The target was the Ig-like domain of basigin: GGSVELHCEAVGSPVPEIQWWFEGQGPNDTCSQLWDGARLDRVHIHATYHQHAASTISIDTLVEEDTGTYECRASNDPDRNHLT

The starting binder was a nanobody, numbered sequentially along its chain: QVQLVESGGGLVQPGGSLRLSCVASGFSSPNIRPLGRGWFRQAPGKEREGLSLIYSSSGGTTSYSDSVKGRFTISRDNAKNTVYLQMNSLKPEDTAVYYCVANLIEDGVQEKYWGQGTQVTVSS

Predicted complex (target, then binder):
Amino acid sequence: GGSVELHCEAVGSPVPEIQWWFEGQGPNDTCSQLWDGARLDRVHIHATYHQHAASTISIDTLVEEDTGTYECRASNDPDRNHLT
Amino acid sequence: QVQLVESGGGLVQPGGSLRLSCVASGFSSPNIRPLGRGWFRQAPGKEREGLSLIYSSSGGTTSYSDSVKGRFTISRDNAKNTVYLQMNSLKPEDTAVYYCVANLIEDGVQEKYWGQGTQVTVSS
């Protein structure tokens, strides 16, 4: 029932876009991109893009299905994106 | 100034289909960088629910909530600055006010803008 907050920062020229990705521990291991309002509005994303990119993801009212790997991906060139 | 206008709502019988449209204006400022467009809904007495998002990146990646995956399809027409939500196999539980949203960077800060909403009613 608690909450969690994760932070990510990235530098680059031009300032990169930050995306949050989630990989759960269920039978489907594919990553899915998280959005502001996901999981019945329990997921919230904020970002700023001044001199560098900074983003915070928070998840309210935690449940077991929230367990997994949370990835921060930064890109200023779609051809140079990579998964981690 | 950014404005979003929804259309296409109405009354439909269970099992029917509707196509919602969302026209955006005000994205021409050099201080605005679009990130994505999407759809939320709110039924009476319930919290709002995120349904789908389509990203502005060249690939146009889409995401869906489990409640609508397989029944709803988000798409866009960049020439018309319009995003669509095709809703198939509608159920009474889909009755809600549907809002389009735009995620964007304005003056280096991520902002979310909302439309006025369009009513969808699924009833016999």

Every structure and outcome here was computed, and no binding was measured.

## Mutant 1: S58L+I105V

With S58L in CDR2 and I105V in CDR3, the binder was about level with the starting design by the score. Neither had a reliable predicted pose, so contacts could not explain the result. The starting design remained the parent, the best design so far and the basis of the next mutant.

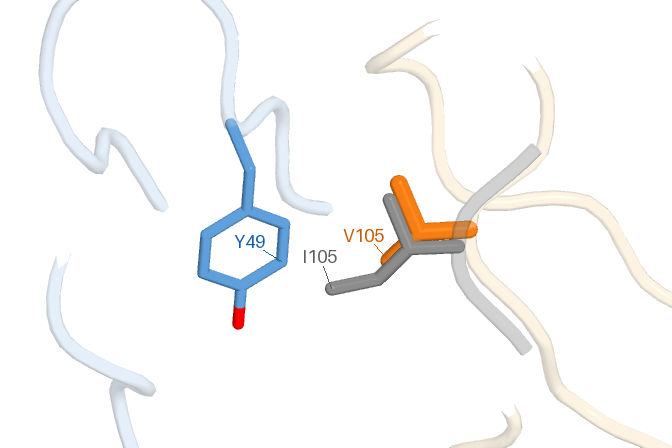
Binder replacement I105V beside target Tyr49, with the old side chain gray, the new one orange and the target blue. Throughout, dashed lines are the polar contacts of just the one model drawn; only those that persist from model to model count as bonds in the text.

## Mutant 2: N31S+G36I

The CDR1 pair N31S+G36I was inferior by the score. It shortened a polar side chain and put a branched one in place of flexible glycine, but the binder's placement stayed uncertain and gave no explanation.

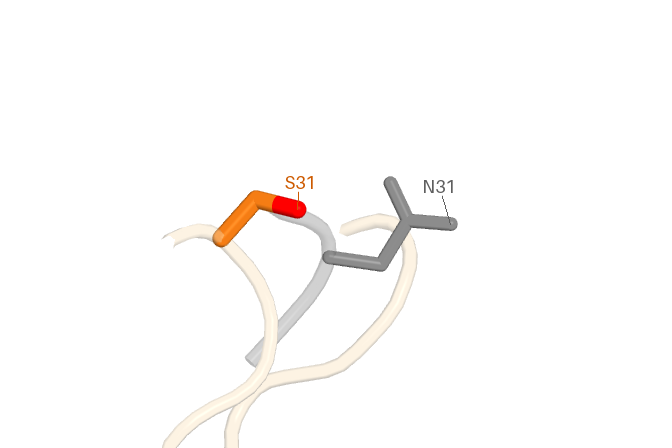
N31S, with the old binder laid onto the new pose and no target residue near enough to draw.

## Mutant 3: R33H+K112M

Combining R33H in CDR1 with K112M in CDR3 gave a mutant that scored as inferior to the parent. Both replacements gave up positive charge, though without a dependable pose that loss could not be tied to any target residue.

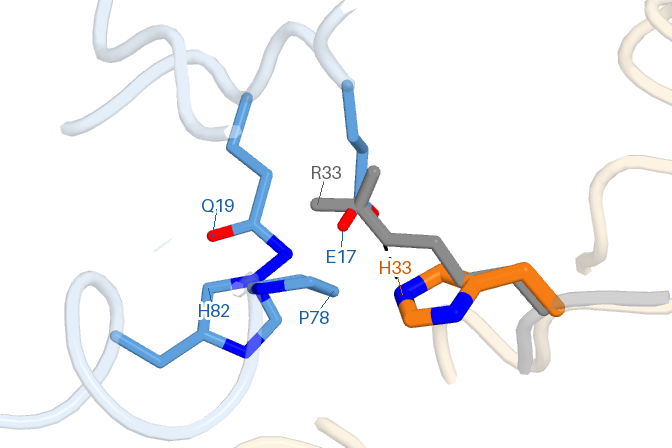
R33H near target Glu17, Gln19, Pro78 and His82, with the old binder laid onto the new pose.

## Mutant 4: Q110E

By the score, Q110E in CDR3 was inferior. Glutamate is close to glutamine in shape, so its negative charge was the likely cause, although the model still could not place the binder reliably.

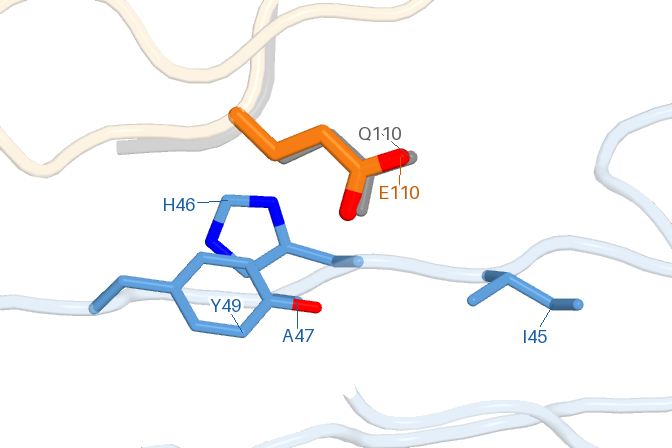
Q110E with target Ile45, His46, Ala47 and Tyr49.

## Mutant 5: N103F

N103F, in CDR3, was superior by the score and became the parent. With asparagine there had been no trustworthy pose; now binder Phe103 rested against Trp35 and Asp36 in a target loop. An aromatic ring offers tryptophan a broad nonpolar surface that a small amide cannot, which plausibly gave the binder an anchor.

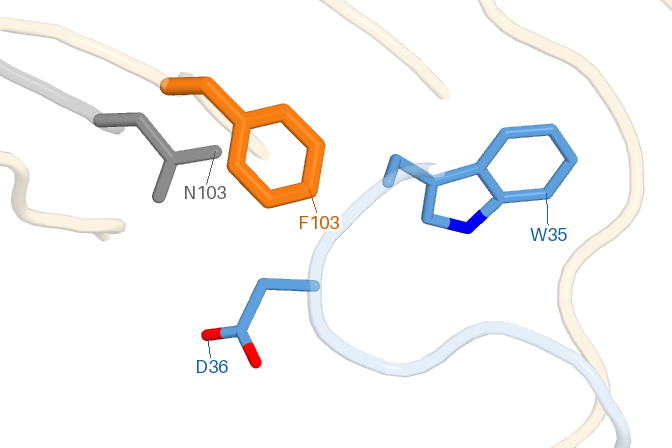
N103F with target Trp35 and Asp36.

## Mutant 6: S56D+K112N

S56D in CDR2 together with K112N in CDR3 proved far inferior by the score. In the parent, Ser56 only grazed target Asn81, whereas Lys112 lay against target Asp36 and formed a salt bridge with it. The mutant had no reliable pose. Losing that charge pair was a reasonable explanation, but the new aspartate could also have contributed.

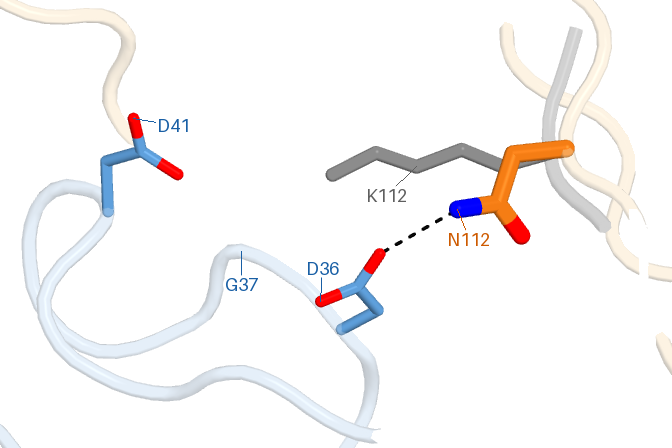
K112N with target Asp36, Gly37 and Asp41.

## Mutant 7: P34D+D107Q

The mutant carrying P34D in CDR1 and D107Q in CDR3 scored as inferior. Binder Pro34 had lacked a steady partner and its replacement just brushed target His82, while binder position 107 skimmed target His50 before and after.

The pose shifted, however. Binder Arg33 reached target Pro78, and binder Tyr55 met target Gln19 and hydrogen-bonded to the backbone of target Leu34. Binder Phe103 meanwhile left target Trp35, a loss that may have outweighed those gains.

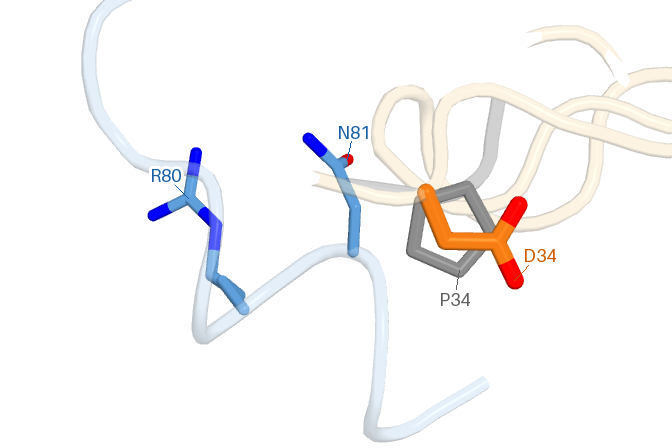
P34D with target Arg80 and Asn81.

## Mutant 8: G59D+Q110E

Pairing G59D in CDR2 with Q110E in CDR3 made the binder far inferior by the score. Binder Gly59 had made no consistent contact, but Gln110 had lain against Ala47 on a target strand, their backbones joined by a hydrogen bond. The mutant could no longer be placed with confidence. Glutamate can make the same backbone bond, so its charge was again suspect, as in mutant 4, though G59D's share was unknown.

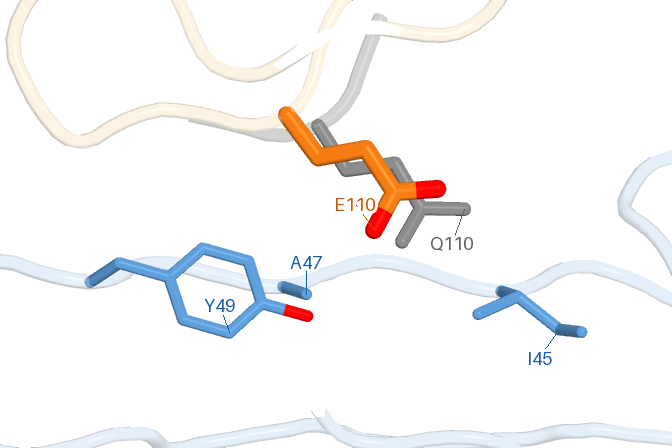
Q110E with target Ile45, Ala47 and Tyr49.

## Mutant 9: Y55R+S57T

The CDR2 replacements Y55R+S57T were far superior by the score, and both joined N103F in the parent. Binder Tyr55 had leaned on target Gln33; Arg55 instead hydrogen-bonded to target Gln19 and lay against target Trp35. Binder Ser57 had touched target Arg80, whereas Thr57 had no lasting partner.

Arginine suits such a site because its flat guanidinium group can both donate hydrogen bonds and associate with an aromatic ring. That offered a plausible reason for the gain, but neither replacement was tested alone.

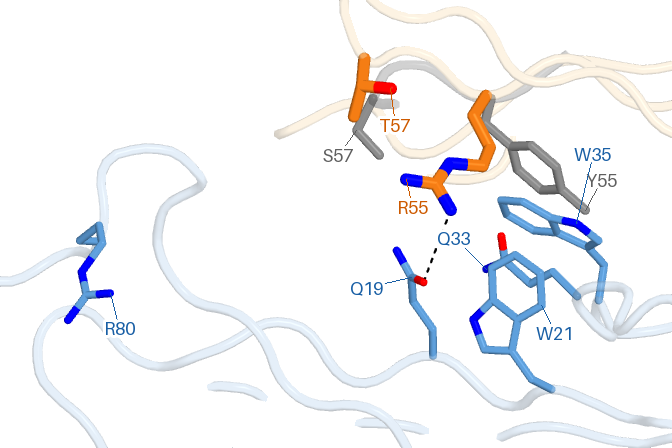
Y55R+S57T with target Gln19, Trp21, Gln33, Trp35 and Arg80.

## Mutant 10: L53Y+K112E

L53Y in CDR2 plus K112E in CDR3 scored as far inferior to the new parent. Binder Leu53 had contacted target Trp35, and the larger tyrosine reached target Gln33 as well. Binder Glu112 put a negative charge beside target Asp36, where lysine had made a salt bridge.

The pose moved, with binder Arg33 hydrogen-bonding to the backbone of target Val15, binder Arg48 forming a salt bridge with target Asp41, and binder Thr57 meeting target Asp79. These additions apparently could not offset the charge repulsion, the extra bulk, or both.

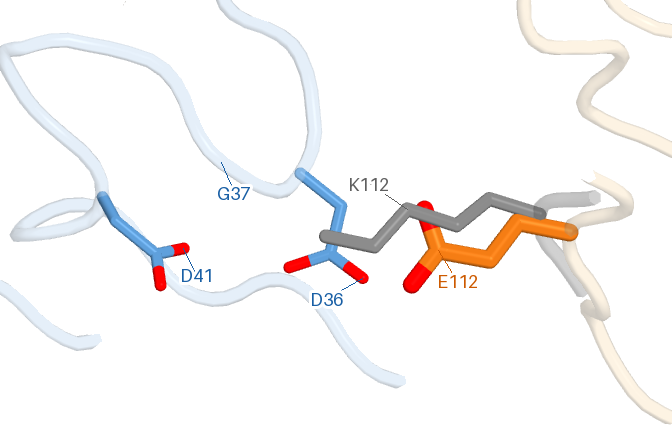
K112E with target Asp36, Gly37 and Asp41.

## Mutant 11: L35V+G36I

By the score, L35V+G36I in CDR1 was far inferior. Binder Leu35 had nestled against target Glu17 and Trp35, and binder Gly36 had lightly touched that tryptophan. Afterwards the pose was uncertain. Valine may have been too short, or isoleucine may have crowded the site or strained the backbone. G36I had also appeared in the inferior mutant 2, but was never isolated.

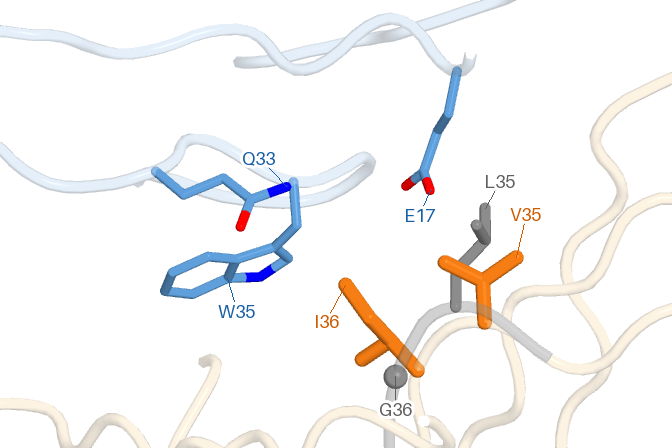
L35V+G36I with target Glu17, Gln33 and Trp35.

## Mutant 12: G108T

G108T in CDR3 left the score essentially unchanged and was not kept. Threonine preserved glycine's backbone hydrogen bond with target Tyr49, added packing against target Tyr49 and His50, and hydrogen-bonded to the histidine.

Elsewhere, binder Arg33 gained a hydrogen bond to the backbone of target Val15 but came up against the like-charged target Arg80, and binder Lys112 lost its packing with target Asp36. Gains and costs may have cancelled.

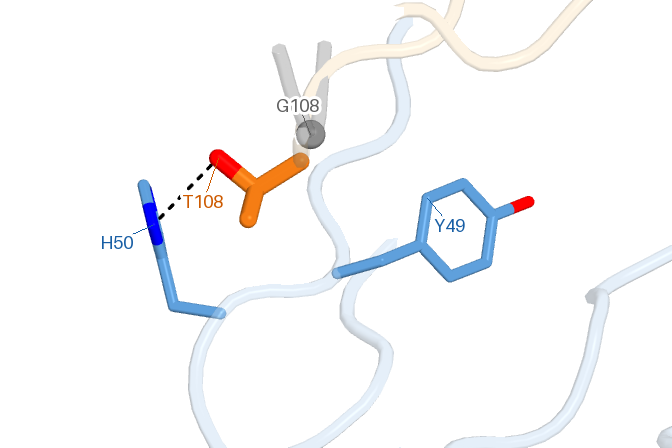
G108T with target Tyr49 and His50.

## Mutant 13: L53R+G108W

With L53R in CDR2 and G108W in CDR3, the mutant was far inferior by the score. Binder Arg53 contacted target Trp35 as leucine had, while binder Trp108 kept the backbone bond to target Tyr49 and lay against it and His50. Binder Arg48, Arg55 and Thr57 also gained contacts with target Asp41, Gln33 and Pro78, respectively. These contacts did not explain the drop; charge at 53 and bulk at 108 were only possibilities.

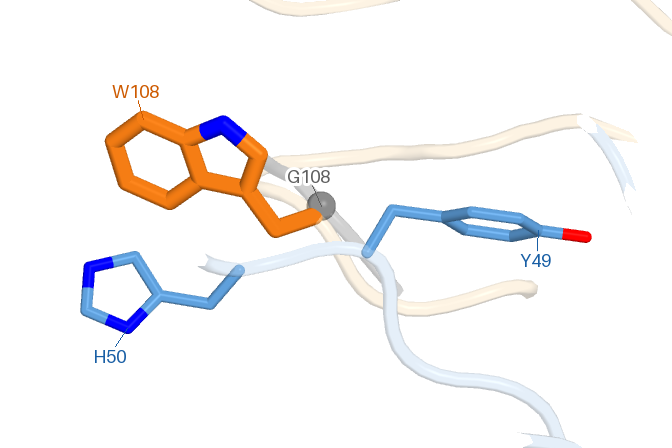
G108W with target Tyr49 and His50.

## Mutant 14: K112E

On its own, K112E in CDR3 was inferior by the score. The glutamate still touched target Asp36, but like charges replaced the salt bridge, and binder Phe103 lost contact with that aspartate. New links from binder Arg48 to target Asp41, and from binder Thr57 to target Pro78 and Asp79, did not compensate.

This single replacement supported a preference for positive charge at binder position 112. Because mutant 10 fell further from the same parent, L53Y had probably added a cost there.

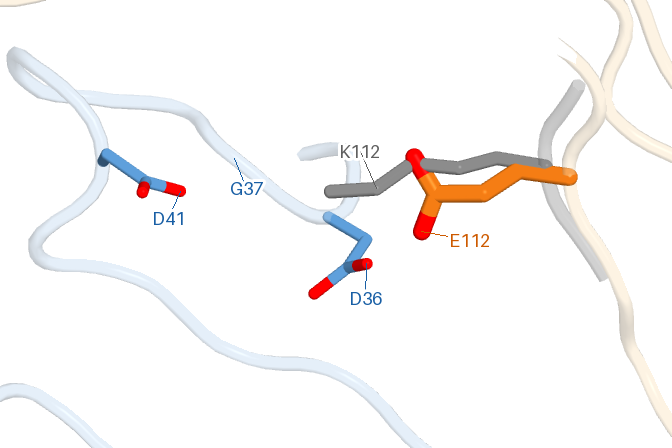
K112E beside target Asp36, Gly37 and Asp41.

## Mutant 15: L53I+G108A

L53I in CDR2 combined with G108A in CDR3 was superior by the score, and both were carried forward. Binder Ile53 retained leucine's contact with target Trp35. Binder Ala108 kept the backbone bond to target Tyr49 and added packing against Tyr49 and His50, while binder Gln110 gained a hydrogen bond to the same tyrosine. Small nonpolar adjustments may have tightened the fit, although their separate effects were unknown.

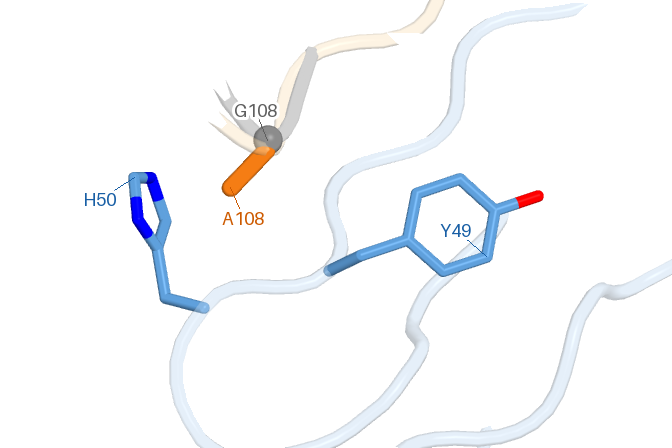
G108A with target Tyr49 and His50.

## Mutant 16: A108V

A108V in CDR3 scored about even with the parent, which was retained. Valine made the same backbone bond to target Tyr49 and the same contacts with Tyr49 and His50, suggesting that alanine already supplied the useful packing. Binder Arg33 and Thr57 newly touched target Pro78, and binder Arg55 hydrogen-bonded to target Asn81, without evident benefit.

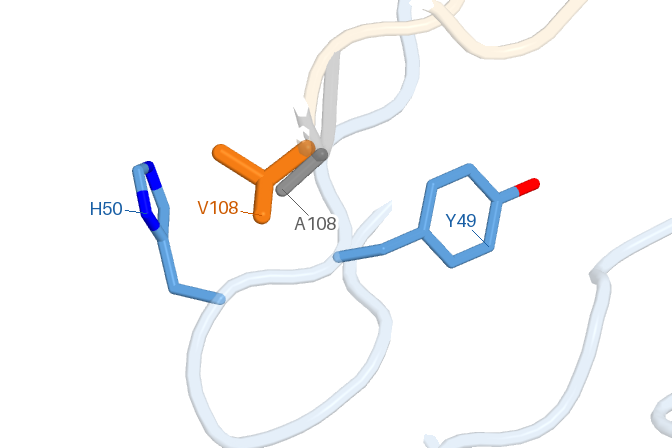
A108V with target Tyr49 and His50.

## What the predictions favored

The best design carried L53I+Y55R+S57T+N103F+G108A, had a confidently predicted interface, and was far superior to the start by the score: QVQLVESGGGLVQPGGSLRLSCVASGFSSPNIRPLGRGWFRQAPGKEREGLSIIRSTSGGTTSYSDSVKGRFTISRDNAKNTVYLQMNSLKPEDTAVYYCVAFLIEDAVQEKYWGQGTQVTVSS

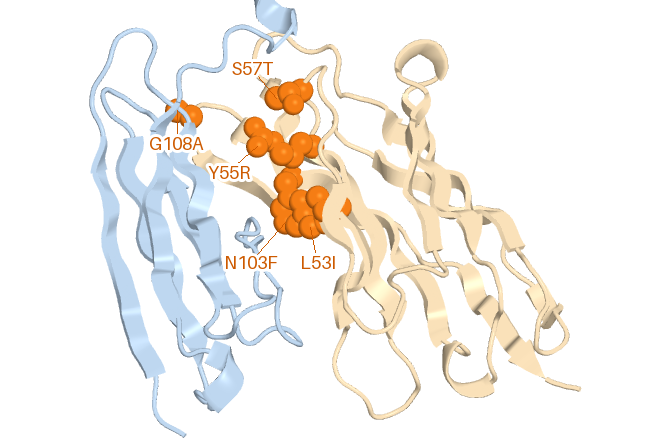
The final complex, with the target pale blue, the binder pale orange and side chains that differ from the start as orange spheres.

The predictions favored a binder that surrounded target Trp35 with an aromatic ring at 103, an aliphatic side chain at 53, and an arginine at 55 that also hydrogen-bonded to target Gln19. Next to this cluster, target Asp36 was best matched by the positive charge of binder Lys112.

A second patch used backbone hydrogen bonds from binder positions 108 and 110 to target Tyr49 and Ala47, with a small side chain such as alanine or valine at 108 and neutral glutamine at 110. Binder Ile105 against target Tyr49 and binder Leu35 against target Glu17 added nonpolar packing. In the binder's framework, which was never varied, Phe40 met target Gly37, and Glu47 and Glu49 met target Leu40.

The predictions disfavored glutamate at binder positions 110 and 112. On evidence from paired replacements only, they also argued against tyrosine or arginine at 53, tryptophan at 108, and L35V+G36I. Extra contacts around target Pro78 did not bring improvement; predicted binding fared best when new packing left the contacts with target Trp35, Asp36, Ala47 and Tyr49 intact.